The target is pyridoxamine 5'-phosphate oxidase from Bacillota.

Target sequence: MSHLSFFQSLDFDNALEVVTRIFQRFPLQYGTTLGLDGHPQIRPLEFKFEKDGVLYFDTVTFYTSYKEMLVHPYVQLCICDQETMTYLRLGGRVNFTTDKEIINRCFEASPVLTSQFDKRRDFVVAYYLTEAWAEFASFSPELPTKHYELPNKYDY

Starting minibinder sequence: QSYRELLREAVEAARAVLEEYDEDLDEDENEDAIDEAAQVFHQAVIAIVEEAQERNSRAAGYEFRKYLDEAQEDFFRLVLAR

Backbone model:
């Protein structure tokens, strides 16, 4: 399936489907944090799975990004598809969890995480977003522009 | 209490978990003990930040990072001694 056909197959009235299917298809997301010096910082942050409307990620506790998110818990992630000049942004407020079932699901979703940390799971915490929003946009005339709010059970 | 004191208490909570285990653990039992201690440590760190946010205050960036780095190093030394 071409990239354009993939995007055209999305139900753009279903925000959660749009975000989850895009992040699963394009699994490398660039994520931003606010640096301790007040300057923007960027590196890959990877979406792991969705459950009950909640988007889950993981991080490693010795990473600078974990410490930045502890101090200022707002992030944005972006995936850009160069073939169609299409992008998806996801932003929200980070909430960390040490729930072992959630962390296990992150490992199940990620061969890379498993290969690097299966023997040191004590380095890994998970997180989810509240106050979440998304933006889908494309320079391709066949695709819409959409803005979404993505509340979940933890927003209430 | 200062962030330094709170973070040192997080290390001591993790130490207390490890001290409840015998020295003669097999590899799987030792991994479970380490995971339990890590969960306690991470939960304590997260709670410190959540309480600061609840008071509508912000962790002092580089100073918090400095004391967190100290606490993480102390925790990693506990794990390495296992």
């Amino acid at each position: 399936m071409s990239h354009l056909s993939f995007f055209q197959s999305l139900d753009f009235d279903n925000a959660l489907e749009v975000v989850t299917r895009i992040f699963q298809r394009f699994p490398l997301q660039y994520g931003t944090t606010l640096g301790l010096d007040g300057h923007p910082q960027i590196r890959p942050l990877e979406f792991k799975f969705e459950k009950d409307g909640v988007l889950y990620f993981d991080t490693v506790t010795f990473y600078t990004s974990y410490k930045e998110m502890l101090v200022h818990p707002y992030v944005q992630l972006c995936i850009c598809d160069q073939e169609t000049m299409t992008y998806l942004r996801l932003g929200g407020r980070v909430n960390f969890t040490t729930d072992k079932e959630i962390i296990n699901r992150c490992f199940e979703a990620s061969p890379v995480l498993t290969s690097q940390f299966d023997k040191r799971r004590d380095f890994v915490v998970a997180y989810y977003l509240t106050e979440a929003w998304a933006e889908f946009a494309s320079f391709s005339p066949e695709l819409p522009t959409k803005h979404y709010e993505l509340p979940n059970k933890y927003d209430y | 209490q200062s962030y330094r004191e709170l973070l040192r208490e997080a290390v001591e909570a993790a130490r207390a978990v490890l001290e409840e285990y015998d020295e003669d653990l097999d590899e799987d039992e030792n991994e479970d003990a380490i995971d339990e201690a890590a969960q306690v440590f991470h939960q304590a760190v997260i709670a410190i930040v959540e309480e600061a946010q609840e008071r509508n205050s912000r962790a002092a960036g580089y100073e918090f990072r400095k004391y967190l780095d100290e606490a993480q190093e102390d925790f990693f030394r506990l794990v390495l001694a296992r």

Every structure and outcome here is predicted, and none is measured.

## Candidate 1

The binder receives L25G, H42Y and F76A. Its loop residue L25 has no lasting target contact. H42, on helix 2, lies against target T61 and V125 and hydrogen-bonds to the D122 backbone, while F76, on helix 3, meets target F123.

Predicted binding under these substitutions is greatly impaired relative to the start. No reliable pose emerges. Tyrosine may crowd the histidine site, and alanine probably cannot reach F123.

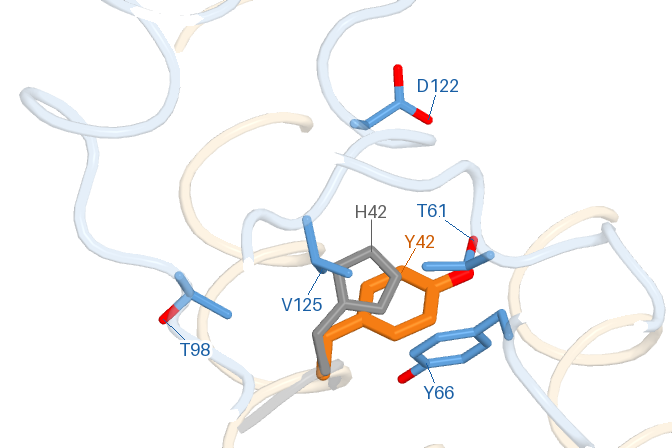
H42Y laid onto the earlier pose, with the old side chain gray, the new one orange, and target residues including T61, D122 and V125 blue. The close-ups each come from a single predicted structure, whose polar contacts are dashed; some don't hold up in repeat predictions, and the text doesn't count them.

## Candidate 2

Q53W replaces a helix 2 glutamine that hydrogen-bonds to target R93, and Y62L replaces a helix 3 tyrosine resting on target L36 and D37.

With this pair, the modelled association seems to deteriorate sharply. The binder's placement is uncertain, but losing a polar partner for R93 could contribute.

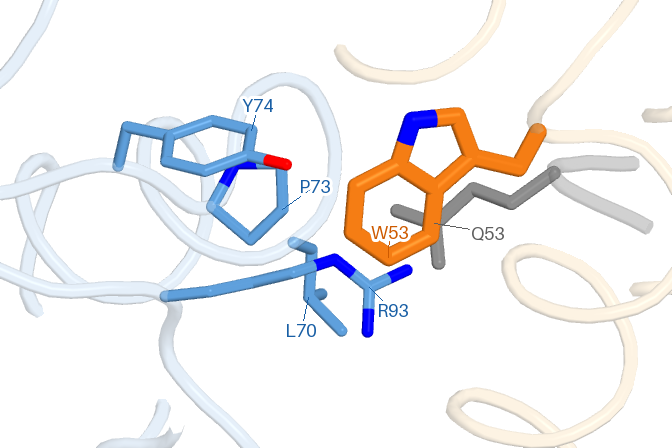
Q53W beside target L70, P73, Y74 and R93.

## Candidate 3

I34M and Q39Y both alter helix 2, where I34 sits against target D122 and Q39 grazes target T98.

With them, the binder's predicted hold on the target loosens greatly. No dependable complex results, and the modest original contacts do not explain so large a loss.

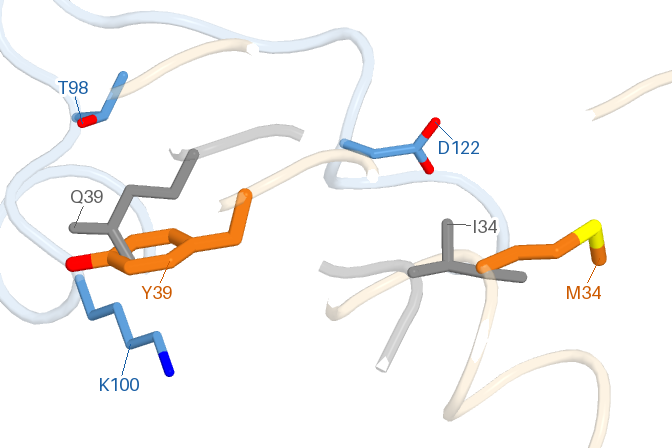
I34M and Q39Y with target T98, K100 and D122.

## Candidate 4

V49D changes a helix 2 valine touching target L70, and Y62I removes the ring beside target L36 and D37.

Computed binding under this pair is severely impaired, and the pose is unresolved. Burying a carboxylate against leucine is a plausible cost, because the charge gives up water without gaining a partner.

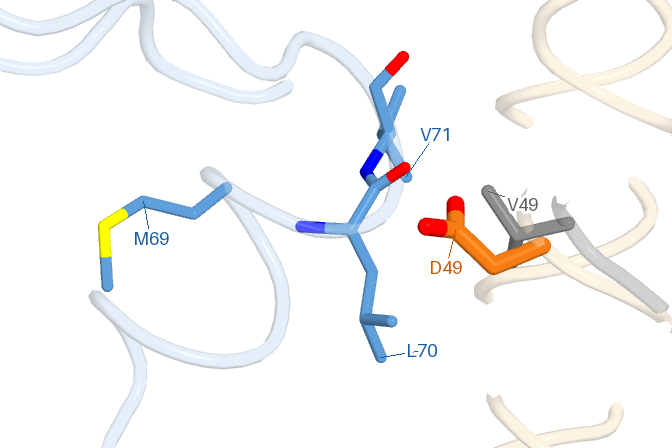
V49D laid onto the earlier pose near target M69, L70 and V71.

## Candidate 5

E31W, Q39M and V49M all fall on helix 2. E31 has no consistent partner, Q39 brushes target T98, and V49 contacts target L70.

With these substitutions, the predicted association seems to deteriorate markedly, so the start remains the running best. No clear pose is available, though methionine may be too long for the space beside L70.

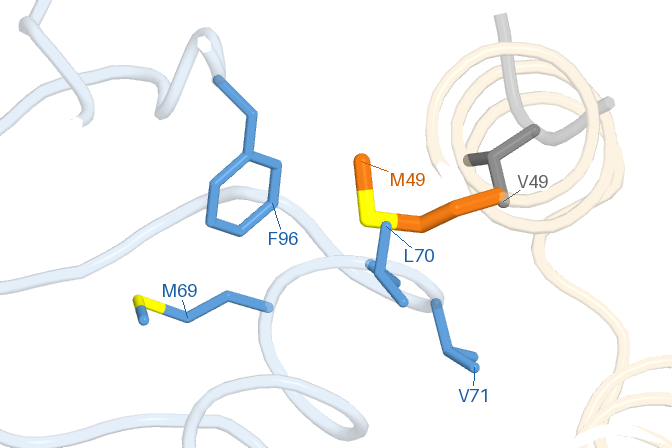
V49M laid onto the earlier pose near target L70, V71 and F96.

## Candidate 6

This candidate combines D32E and I46F on helix 2 with L80E on helix 3. Of the old residues, only I46 touches the target steadily, at F96.

The predicted hold tightens greatly, and all three substitutions enter the running best. Binder F46 nestles among target Y66, L70, F96, T97, T98 and V125. E32 forms a salt bridge with target K100, while E80 only skims target R120. Binder V45 gains contact with target L70, and binder Q53 and R58 hydrogen-bond to the target backbone at L70 and D37, respectively, although binder Q43 and Y62 lose some packing.

The aromatic ring probably fills a largely nonpolar hollow better than isoleucine, and glutamate's extra methylene may bring its charge within reach of the lysine. Their contributions cannot be separated.

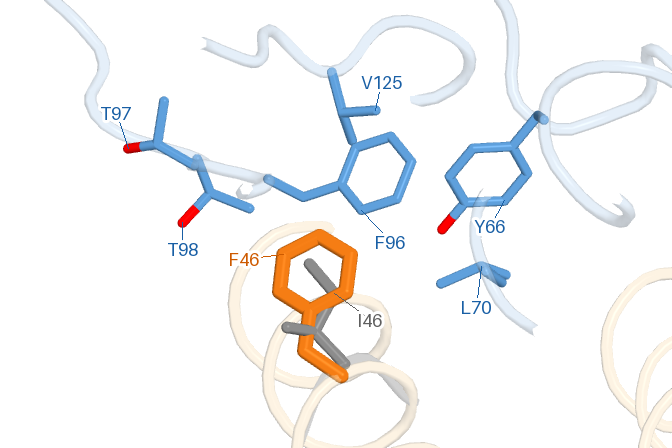
I46F among target Y66, L70, F96, T97, T98 and V125.

## Candidate 7

H42F, R65V and F76A are applied together. Binder H42 touches target T61, T98 and V125 and bonds to the D122 backbone. R65, on helix 3, lies against target L36 and the similarly charged K67, and F76 meets target F62 and F123.

Predicted binding under this set is greatly impaired. The binder shifts, placing F42 against target D122 and F123, and V65 against target K67, L70 and V71. A76 has no steady partner, and binder I34 and A38 leave target D122. Losing the histidine's hydrogen bond and the ring at 76 probably outweighs any relief from charge repulsion.

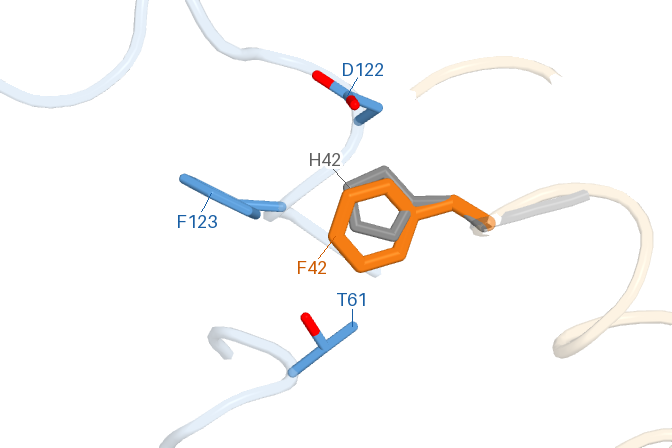
H42F with target T61, D122 and F123, the old binder laid onto the new pose.

## Candidate 8

H42L, F46M and Q53V alter helix 2. H42 bonds to the target backbone at D122, F46 occupies the hollow by target F96, and Q53 bonds to target R93 and the L70 backbone.

With these changes, the modelled association seems to deteriorate severely, leaving no credible pose. Leucine and valine cannot supply side-chain hydrogen bonds, and methionine lacks a broad, rigid face, so each may contribute.

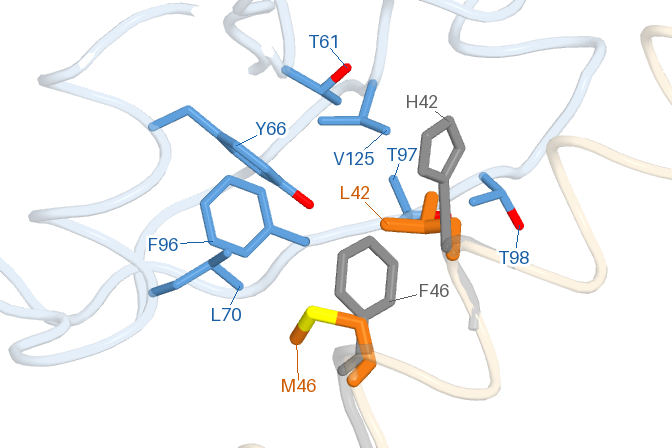
F46M and H42L laid onto the earlier pose near target T61, Y66, F96 and V125.

## Candidate 9

Q39S and H42F accompany R58Q on helix 3. Q39 lightly touches target T98, while H42 and R58 hydrogen-bond to the target backbone at D122 and D37, respectively.

The computed hold loosens sharply, and the binder cannot be placed with assurance. Phenylalanine retains a ring at 42 but lacks histidine's nitrogens, suggesting that an aromatic shape alone may be insufficient.

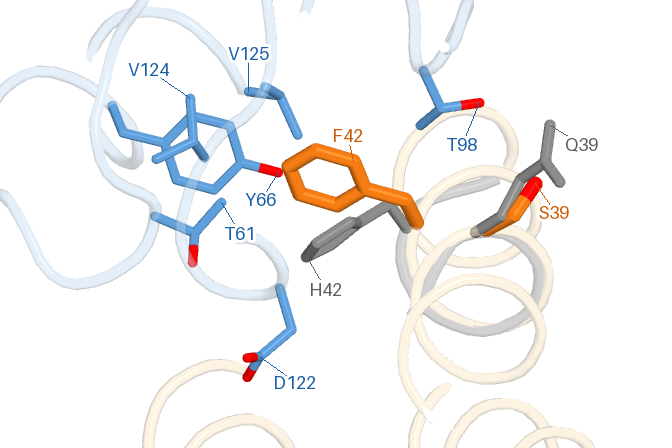
H42F and Q39S laid onto the earlier pose near target T61, T98, D122 and V125.

## Candidate 10

I34K is joined by L68R and V79M on helix 3. I34 rests on target D122, L68 lies along target K67, and V79 grazes target R120 and D122.

Binding under these substitutions is expected to be greatly impaired. No trustworthy pose results, but arginine at 68 could repel the lysine that leucine accommodates.

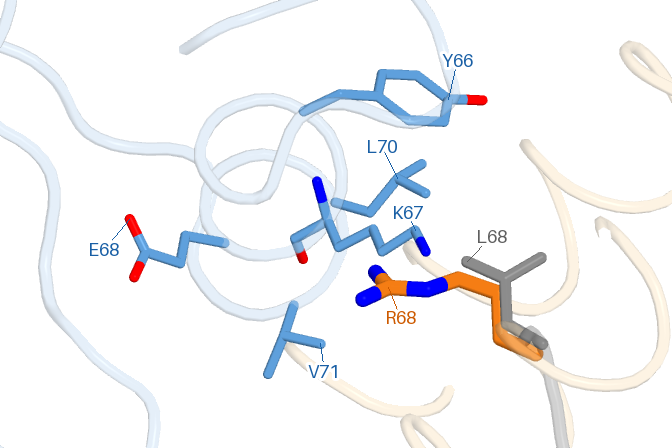
L68R laid onto the earlier pose near target Y66, K67 and L70.

## Candidate 11

G61V and Q72L change helix 3. G61 lies at the edge of target L36 and V71, while Q72 hydrogen-bonds to target K67 and the T61 backbone.

With this pair, the predicted association seems to deteriorate greatly. V61 touches target V71 and L72 touches target K67, but the glutamine's bonds disappear, and binder R58 and V45 lose target D37 and L70, respectively. Nonpolar contact apparently compensates poorly for those bonds, and added bulk at 61 may also displace the helix.

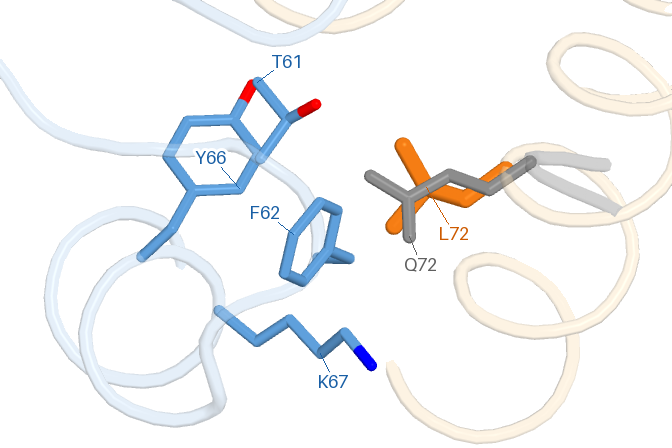
Q72L with target T61, F62, Y66 and K67.

## Candidate 12

D35S and V49A shorten side chains on helix 2. D35 makes glancing contact with target K100, R121 and D122, and V49 rests on target L70.

With them, the predicted hold tightens, and both pass into the running best. S35 just brushes target K100, and A49 still reaches L70. Binder Q53 and F64 gain contact with target V71, although F46 loses target L70. Serine may relieve repulsion near target D122, while alanine may let the helices settle closer. Either could account for the gain.

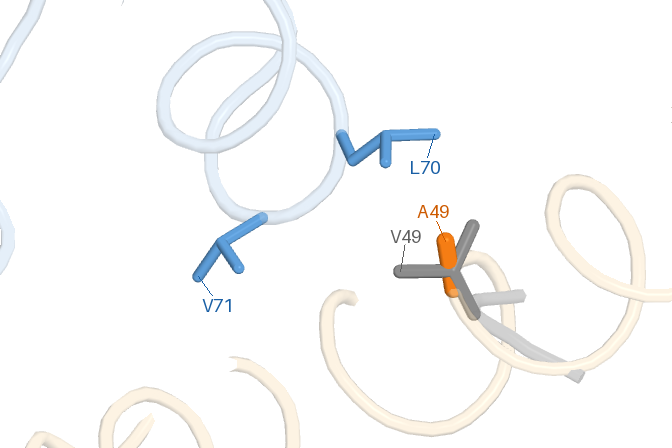
V49A beside target L70 and V71.

## Candidate 13

Q53E is paired with E80D. Q53 touches target V71 and P73 and bonds to R93 and the L70 backbone, while E80 scarcely reaches target R120.

Predicted binding under this pair is roughly preserved, and the running best stays as it is. E53 and D80 form salt bridges with target R93 and R120, respectively, but the bond to the L70 backbone is lost. Charged glutamate cannot donate that hydrogen bond, which may offset the new attractions.

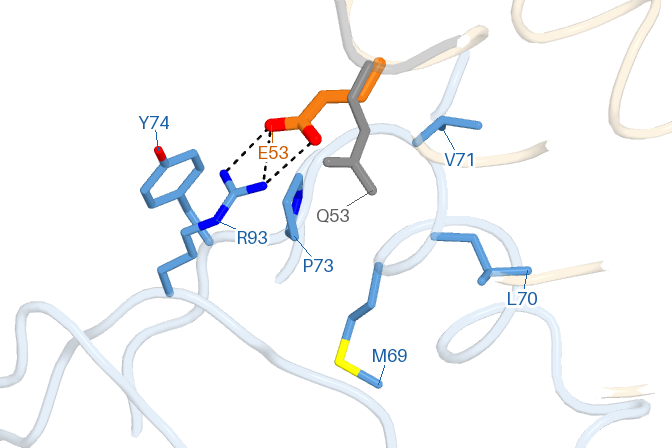
Q53E with target L70, V71, P73 and R93.

## Candidate 14

F46V shrinks the residue lodged among target Y66, F96 and V125, and Q53R replaces the binder's partner for target R93.

With these substitutions, the modelled association seems to deteriorate sharply. V46 only grazes target L70, and R53 keeps contact with target V71 and P73 but brings positive charge near R93. Binder H42 also loses its backbone bond. An underfilled hollow and charge repulsion are both likely costs.

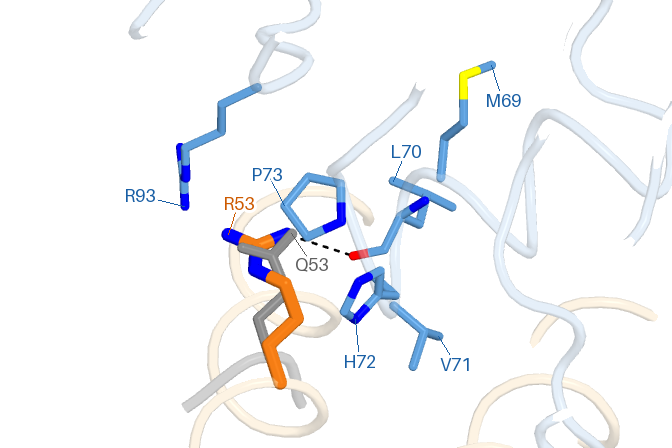
Q53R with target V71, P73 and R93.

## Candidate 15

F46E, A49W and L68N replace binder residues that contact, respectively, the hollow around target F96, target L70 and target K67.

The computed hold loosens greatly, with no convincing pose. Glutamate probably suits the nonpolar hollow poorly, tryptophan may not fit where alanine does, and asparagine offers less nonpolar surface to the lysine's hydrocarbon stem.

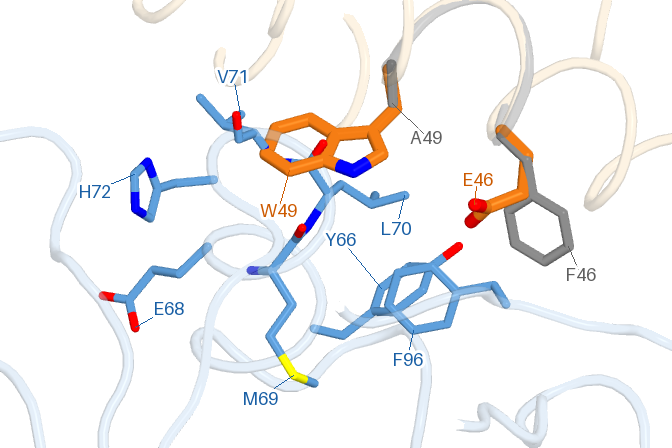
F46E and A49W laid onto the earlier pose near target Y66, L70, V71 and F96.

## Candidate 16

H42F and V45Y lie a turn apart on helix 2, where H42 bonds to the backbone of target D122 and V45 touches target L70.

Predicted binding under this pair is severely impaired, and the arrangement of the complex is unclear. The missing hydrogen bond may again matter, and tyrosine could crowd L70.

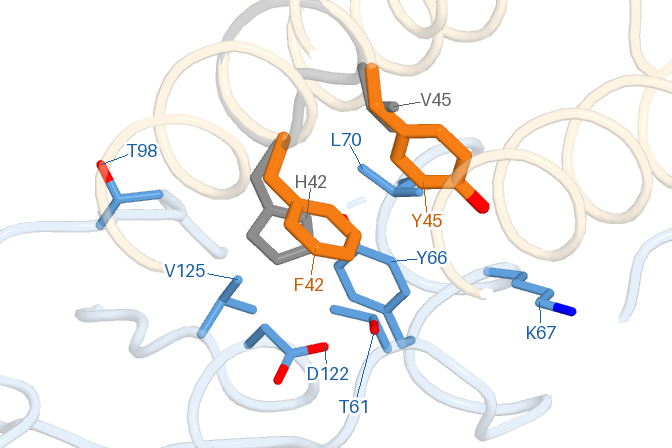
H42F and V45Y laid onto the earlier pose near target T61, Y66, L70 and D122.

## The resulting design

Candidate 12 is the best overall. It carries D32E, D35S, I46F, V49A and L80E, and its predicted binding is far better than that of the start.

Final sequence: QSYRELLREAVEAARAVLEEYDEDLDEDENEEAISEAAQVFHQAVFAIAEEAQERNSRAAGYEFRKYLDEAQEDFFRLVEAR

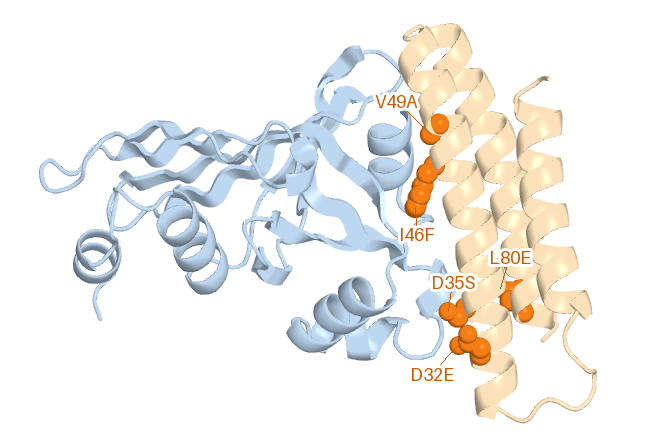
The final complex, with the target pale blue, the binder pale orange and side chains that differ from the start as orange spheres.

Because every candidate combines substitutions, preferences at single positions remain inferences. On binder helix 2, the predictions favor phenylalanine at 46 for the hollow around target F96, histidine at 42 for the backbone of target D122, and compact nonpolar residues at 45 and 49 against target L70. Around this core, they favor glutamate at 32 opposite target K100, a small neutral residue at 35, and glutamine or glutamate at 53 facing target R93.

On helix 3, the favored design keeps R58 and Y62 at the backbone of target D37, surrounds target K67 with L68, D69 and Q72, and sets F76 against target F62 and F123. The predictions argue against bulk beside target L70, charge in the nonpolar patches, added positive charge near target K67 or R93, and nonpolar replacements for side chains that hydrogen-bond to the target's backbone.